# Nanobody variants against a GxxExxY protein from an unclassified Gemmatimonadota

## Starting design and how it sat

The target was a GxxExxY protein from an unclassified member of the Gemmatimonadota; the sequence used may be one domain of it. The binder was a nanobody, a single antibody domain that recognizes its target mainly through three loops, CDR1, CDR2 and CDR3. Residue numbers run sequentially along each chain rather than following an antibody scheme.

Everything below is computed, not measured: a structure prediction model supplied the poses, and its view of the interface, not a binding assay, decided how each variant was labelled.

Target sequence: MSVPILAIDAERAIALADERAPATRLVHEHVTGRILAAFFAVHRELGHGFADAVYLRAIVLELASRGVQAEQDVPLGVFYKGRKVGTYAADLLVEGKVVLSIRTGPELNEGDRLRLLNCMRCSQAEVGMLLHFGPKPDFRRFLGRVVVEQGASDAGGRGARRDAHD

Starting design: QVQLVESGGGSVQAGGSLRLSCAASGSGFIIDIMGWYRQAPGKQRELVAAIFSDGYTEYADFVKGRFTISRDNAKNTVYLQMNSLKPEDTAVYYCKALASDLLNDGKNYYYWGQGTQVTVSS

In the predicted complex, the nanobody covered a surface made of target helices, the loop from Asp18 to Leu26, and a strand from Asp138 to Leu143. Greasy binder side chains gathered around target Leu36, Ala37, Phe40 and Phe139: Ile33 from CDR1, Phe52 from CDR2 and Leu98 from CDR3. Around them lay many target arginines, several paired with binder acids: Asp32 with Arg141, Glu58 with Arg44, and Asp105 with Arg113. Each variant below was built on the working design, meaning the best one so far.

## 1. Lys107Gln

Lys107 sat in CDR3 and lay against target Arg140. The substitution replaced a charged side chain with a neutral, polar one.

Record: substitution set Lys107Gln; standing against the working design: predicted to match it. The working design stayed as it was. In the new model the pose shifted, Gln107 made only slight contact with Arg140, and binder Leu103 picked up a contact with target Ala10. Losing a positive charge beside an arginine may have offset the lost contact.

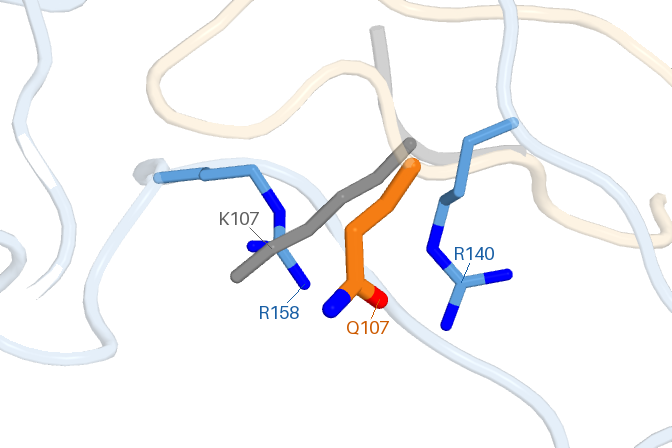
Close-up of Lys107Gln, with the old side chain in gray, the new one in orange, and target residues Arg140 and Arg158 in blue. Throughout, dashed lines are the polar contacts of just the one model drawn; the description keeps to bonds found in a majority of the models.

## 2. Phe52Asp

Phe52, in CDR2, rested on target Leu36, Ala37 and Phe40. The substitution put a small acid in place of a large aromatic ring.

The Phe52Asp variant, set against the working design, was predicted to be a weaker binder of the target, and the substitution was dropped. The model did not settle on a pose clear enough to show what Asp52 touched. The likely reason is that a charged side chain is poorly suited to a greasy patch.

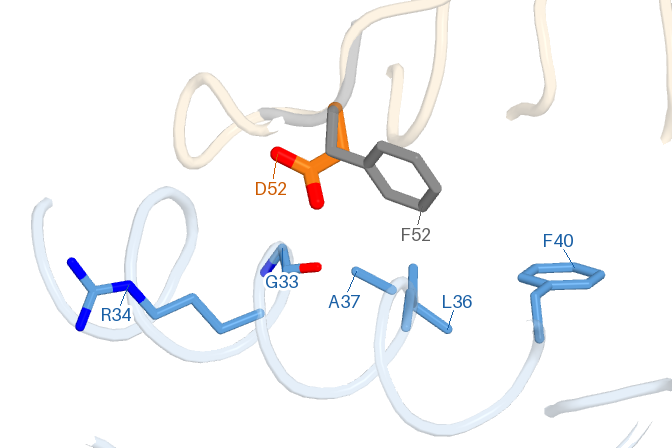
Close-up of Phe52Asp, with target residues Gly33, Arg34, Leu36, Ala37 and Phe40.

## 3. Ile33Tyr

Ile33, in CDR1, packed against target Phe40. The substitution brought in a bulkier aromatic side chain carrying a hydroxyl group.

Consider Ile33Tyr. Relative to the working design, the predicted affinity of this binder for the target was lowered, so Ile33 was kept. The new contacts could not be read with confidence. Tyrosine is larger and more polar than isoleucine, and either property may have been unwelcome beside Phe40.

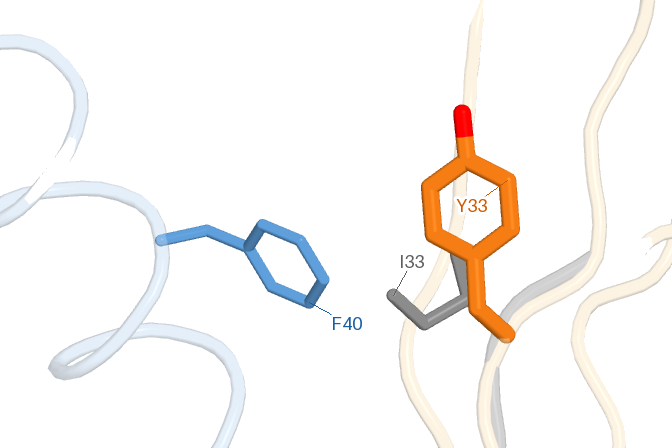
Close-up of Ile33Tyr, with target residue Phe40.

## 4. Ser53Gln

Ser53, in CDR2, used its side chain to hydrogen-bond to the backbone of target Glu29. The substitution kept the position polar but made the side chain longer.

For the Ser53Gln variant, binding to the target probably persisted unchanged, according to the prediction, and the working design was not replaced. Gln53 hydrogen-bonded to Glu29 and packed against it. The pose shifted as well: Tyr56 and Glu58 gained polar contacts with target Arg66, while Asp54 lost its contacts with Arg34 and Asn73 its hydrogen bond to Glu29. These gains and losses may roughly have cancelled.

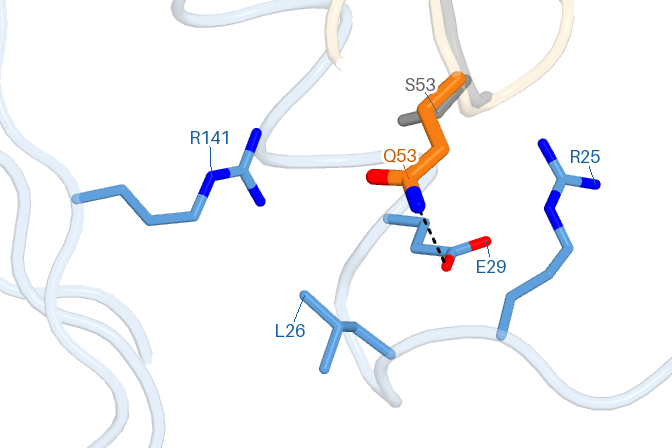
Close-up of Ser53Gln, with target residues Arg25, Leu26, Glu29 and Arg141.

## 5. Leu98Ala

Leu98, in CDR3, was packed against target Phe40 and Phe139. The substitution left the position nonpolar but cut most of the side chain away.

Looked at Leu98Ala. Predicted call: reduces binding. Leu98 therefore stayed. The modelled pose was too uncertain to assign contacts to Ala98. Alanine is probably too small to cover the two phenylalanines as leucine did.

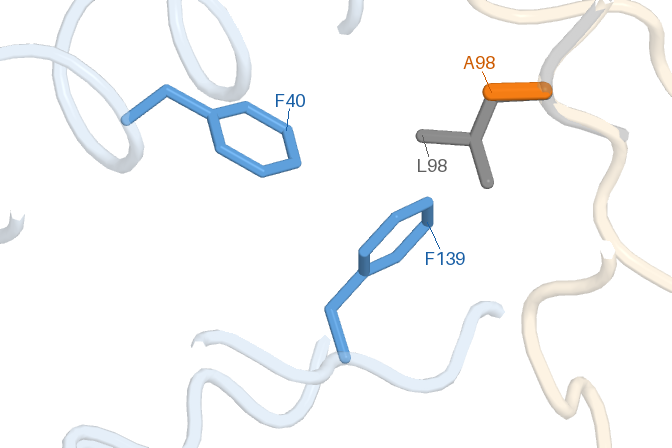
Close-up of Leu98Ala, with target residues Phe40 and Phe139.

## 6. Asn108Leu

Asn108, in CDR3, hydrogen-bonded through its side chain to target Asp138 and to the backbone of Phe139, and also packed against Phe139. The substitution offered a greasy side chain of similar size.

Record: substitution set Asn108Leu; standing against the working design: predicted to underperform it. The substitution was not carried forward, and no dependable contacts could be drawn from its model. Leucine's side chain cannot form hydrogen bonds, which may explain the loss beside Asp138.

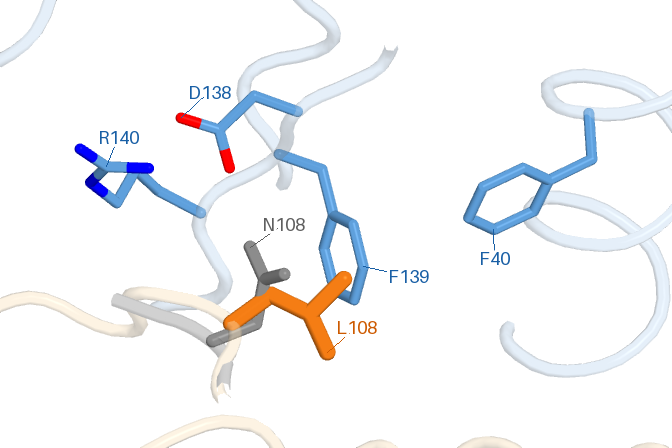
Close-up of Asn108Leu, with target residues Phe40, Asp138, Phe139 and Arg140.

## 7. Leu98Phe

This variant returned to Leu98 and its packing against target Phe40 and Phe139. Here the substitution kept the side chain large and greasy but made it aromatic.

The Leu98Phe variant, set against the working design, was predicted to be an equivalent binder of the target. Leu98 remained in the working design. Although the pose was again unclear, the result suggests that a large nonpolar side chain is what matters here, whether or not it is aromatic.

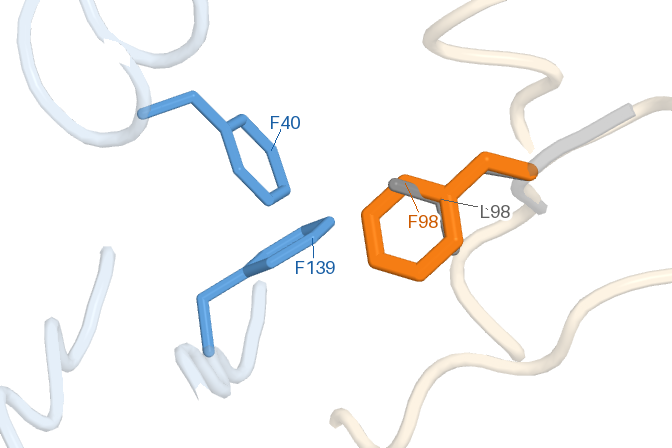
Close-up of Leu98Phe, with target residues Phe40 and Phe139.

## 8. Asn108Trp

Asn108 was still in place, with its hydrogen bonds to target Asp138 and the backbone of Phe139. The substitution introduced a large aromatic side chain that can still form a hydrogen bond.

Consider Asn108Trp. Relative to the working design, the predicted affinity of this binder for the target was neither raised nor lowered, and Asn108 was retained. The model gave no trustworthy view of Trp108. Its remaining capacity for hydrogen bonding may be why it avoided the penalty predicted for leucine.

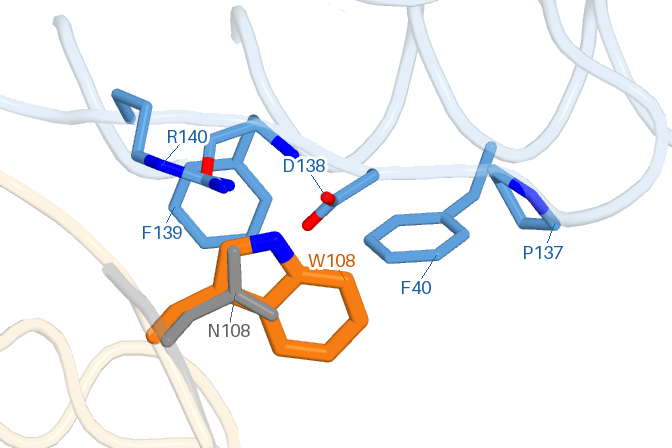
Close-up of Asn108Trp, with target residues Phe40, Pro137, Asp138, Phe139 and Arg140.

## 9. Gly106Ile

Gly106, in CDR3, paired with target Arg141 through a hydrogen bond between the two backbones. The substitution added a bulky, branched side chain where there had been none.

For the Gly106Ile variant, binding to the target probably deteriorated, by the model's estimate, and Gly106 was kept. The contacts of Ile106 could not be established. Its added bulk may have disturbed the close backbone pairing with Arg141.

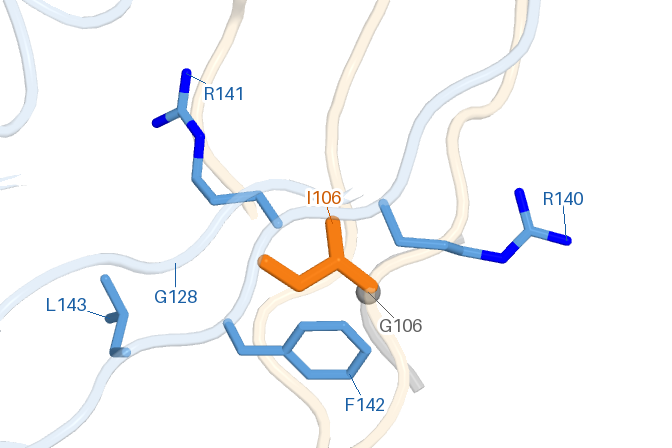
Close-up of Gly106Ile, with target residues Gly128, Arg140, Arg141, Phe142 and Leu143.

## 10. Asn108Thr

The substitution at Asn108 was now to threonine, a smaller side chain that keeps a polar group. The residue being replaced still bonded to target Asp138 and the backbone of Phe139.

Looked at Asn108Thr. Predicted call: enhances binding, by a large margin. Thr108 was carried into the working design. In the shifted pose it packed against Phe139, though neither of asparagine's hydrogen bonds appeared. Ser53 gained a hydrogen bond to the backbone of target Gly33, while Asp54 and Asn73 each lost one. These contacts do not explain so large a predicted gain.

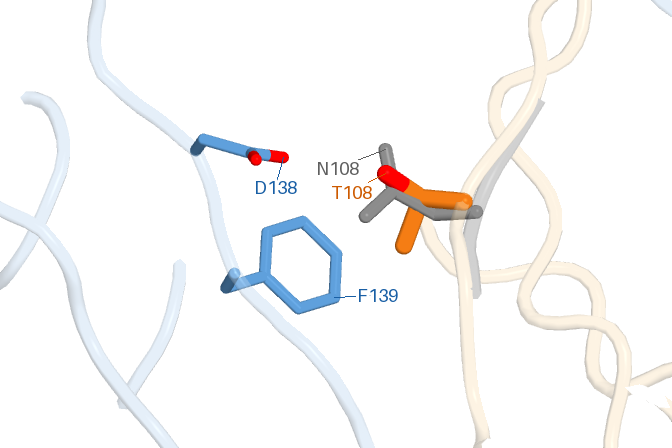
Close-up of Asn108Thr, with target residues Asp138 and Phe139.

## 11. Asp105Glu

Asp105, in CDR3, formed a salt bridge with target Arg113 and packed against it. The substitution preserved the negative charge on a slightly longer side chain.

Record: substitution set Asp105Glu; standing against the working design: predicted to outperform it. Glu105 joined Thr108 in the working design. It still packed against Arg113, but its salt bridge was now with Arg140, and it lay near the like charge of target Glu110. Elsewhere, Ser25 gained a hydrogen bond to the backbone of Glu19, and Ser53 a contact with Leu26. The longer acid's reach to Arg140 may have helped.

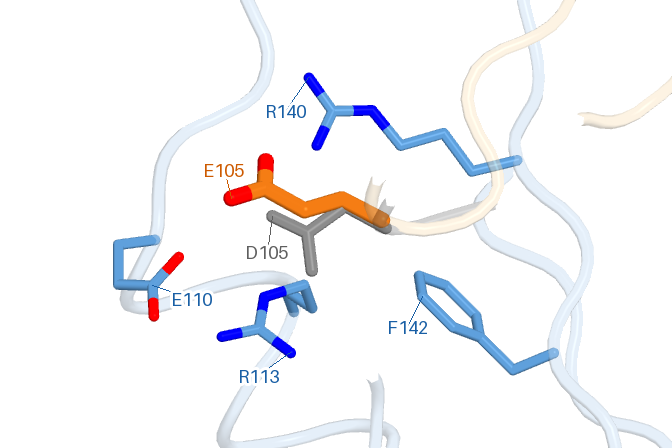
Close-up of Asp105Glu, with target residues Glu110, Arg113, Arg140 and Phe142.

## 12. Glu58Gln

Glu58, in CDR2, formed a salt bridge with target Arg44. The substitution kept nearly the same size and shape but removed the charge.

The Glu58Gln variant, set against the working design, was predicted to be a far weaker binder of the target, so Glu58 was kept. Gln58 made only marginal contact with Pro4, Ile5 and Arg44. The pose shifted, and hydrogen bonds from Ser25, Gly26 and Phe29 to the target's 19–24 loop disappeared. The missing charge opposite Arg44 is a plausible cause.

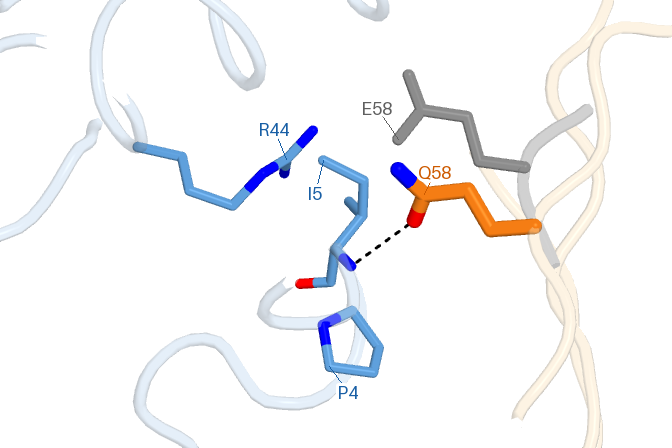
Close-up of Glu58Gln, with target residues Pro4, Ile5 and Arg44.

## 13. Asp54Trp

Asp54, in CDR2, formed a salt bridge with target Arg34 in the working design and packed against His30 and Gly33. The substitution exchanged this small acid for a large, neutral aromatic.

Consider Asp54Trp. Relative to the working design, the predicted affinity of this binder for the target was lowered, and by a large margin. Asp54 was retained. No clear picture of Trp54 emerged from the model. Tryptophan cannot replace the acid's charge next to Arg34, and its bulk may also have been hard to fit.

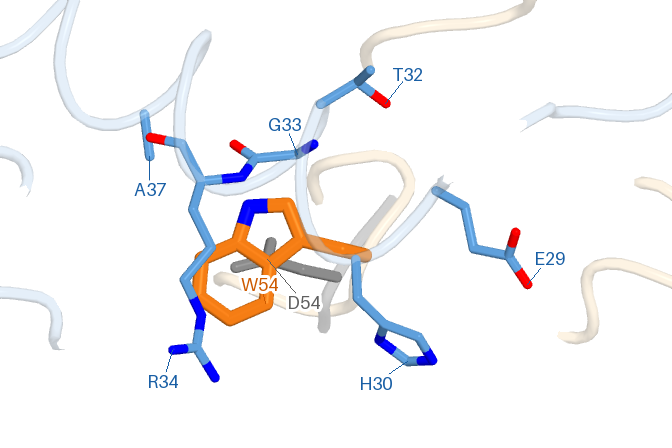
Close-up of Asp54Trp, with target residues Glu29, His30, Thr32, Gly33, Arg34 and Ala37.

## 14. Glu105Tyr

Glu105, already carried forward, packed against target Arg113 and formed a salt bridge with Arg140. The substitution gave up its charge for an aromatic ring.

For the Glu105Tyr variant, binding to the target probably deteriorated, with a large predicted drop, and Glu105 stayed. Tyr105 packed against Ala7 and Arg113, but the pose shifted and the hydrogen bonds from Ser25, Gly26 and Phe29 to the 19–24 loop were lost. Contact with Arg113 apparently did not make up for the missing negative charge.

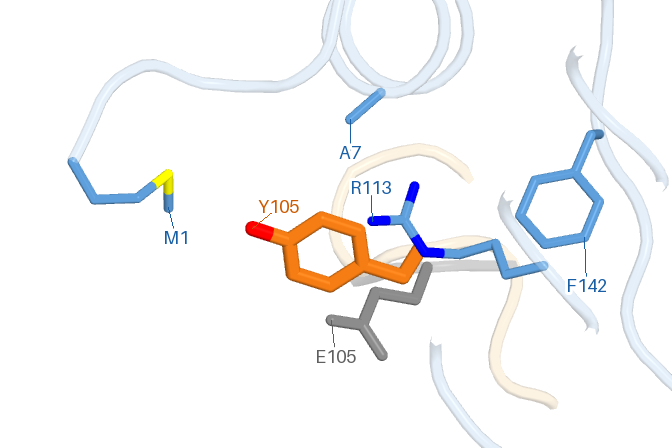
Close-up of Glu105Tyr, with target residues Met1, Ala7, Arg113 and Phe142.

## 15. Ser27Ala

Ser27, in CDR1, only grazed target Ala21 and Pro22. The substitution removed its hydroxyl group.

Looked at Ser27Ala. Predicted call: enhances binding. Ala27 entered the working design. Its own contacts remained slight, now also reaching Ala15 and Asp18. Nearby, Ile30 gained packing against Leu143, while Phe29 lost one backbone hydrogen bond to Thr24. A less polar side chain may suit the neighbouring alanines and proline, but such light contacts explain little.

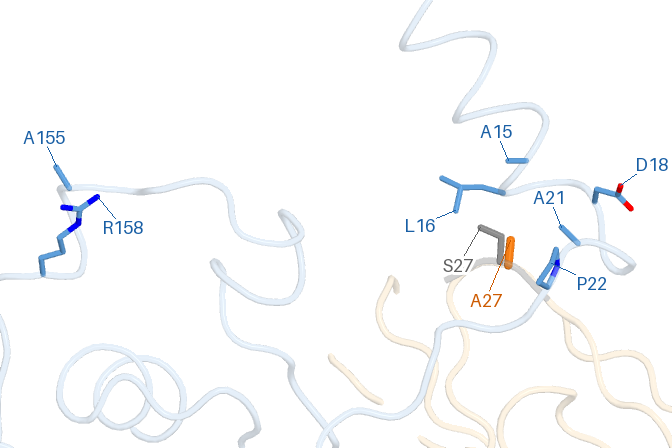
Close-up of Ser27Ala, with target residues Ala15, Leu16, Asp18, Ala21, Pro22, Ala155 and Arg158.

## Final design and what this target wants

The overall best was the working design after Ser27Ala. It combined Asn108Thr, Asp105Glu and Ser27Ala, and was predicted to bind far better than the starting design.

Final design: QVQLVESGGGSVQAGGSLRLSCAASGAGFIIDIMGWYRQAPGKQRELVAAIFSDGYTEYADFVKGRFTISRDNAKNTVYLQMNSLKPEDTAVYYCKALASDLLNEGKTYYYWGQGTQVTVSS

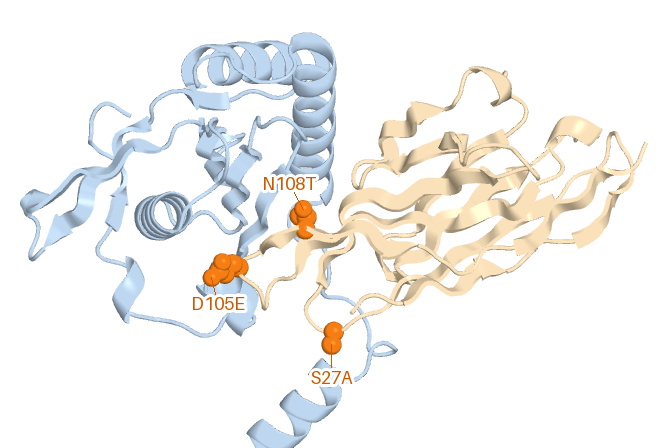
The whole final complex, with the target in pale blue, the binder in pale orange, and the side chains that differ from the start shown as orange spheres.

The predictions favor a greasy center ringed by acids. Position 98 needs a large nonpolar side chain: leucine and phenylalanine ranked alike, while alanine fell short. Phe52 and Ile33 serve the same patch around target Phe40, where an acid at 52 and a tyrosine at 33 were both disfavored.

Around that center, negative charge matters at positions 54, 58 and 105, which face target arginines. Neutral replacements at all three carried large predicted losses, and glutamate was preferred to aspartate at 105. Position 108 favors a compact polar residue, threonine above all; tryptophan was tolerated and leucine was not, though the contacts leave threonine's advantage unexplained. Gly106 is best left without a bulky side chain.

Positions 53 and 107 appear more forgiving, each having accepted glutamine without a predicted change. At position 27, alanine was modestly preferred to serine, for reasons that remain uncertain.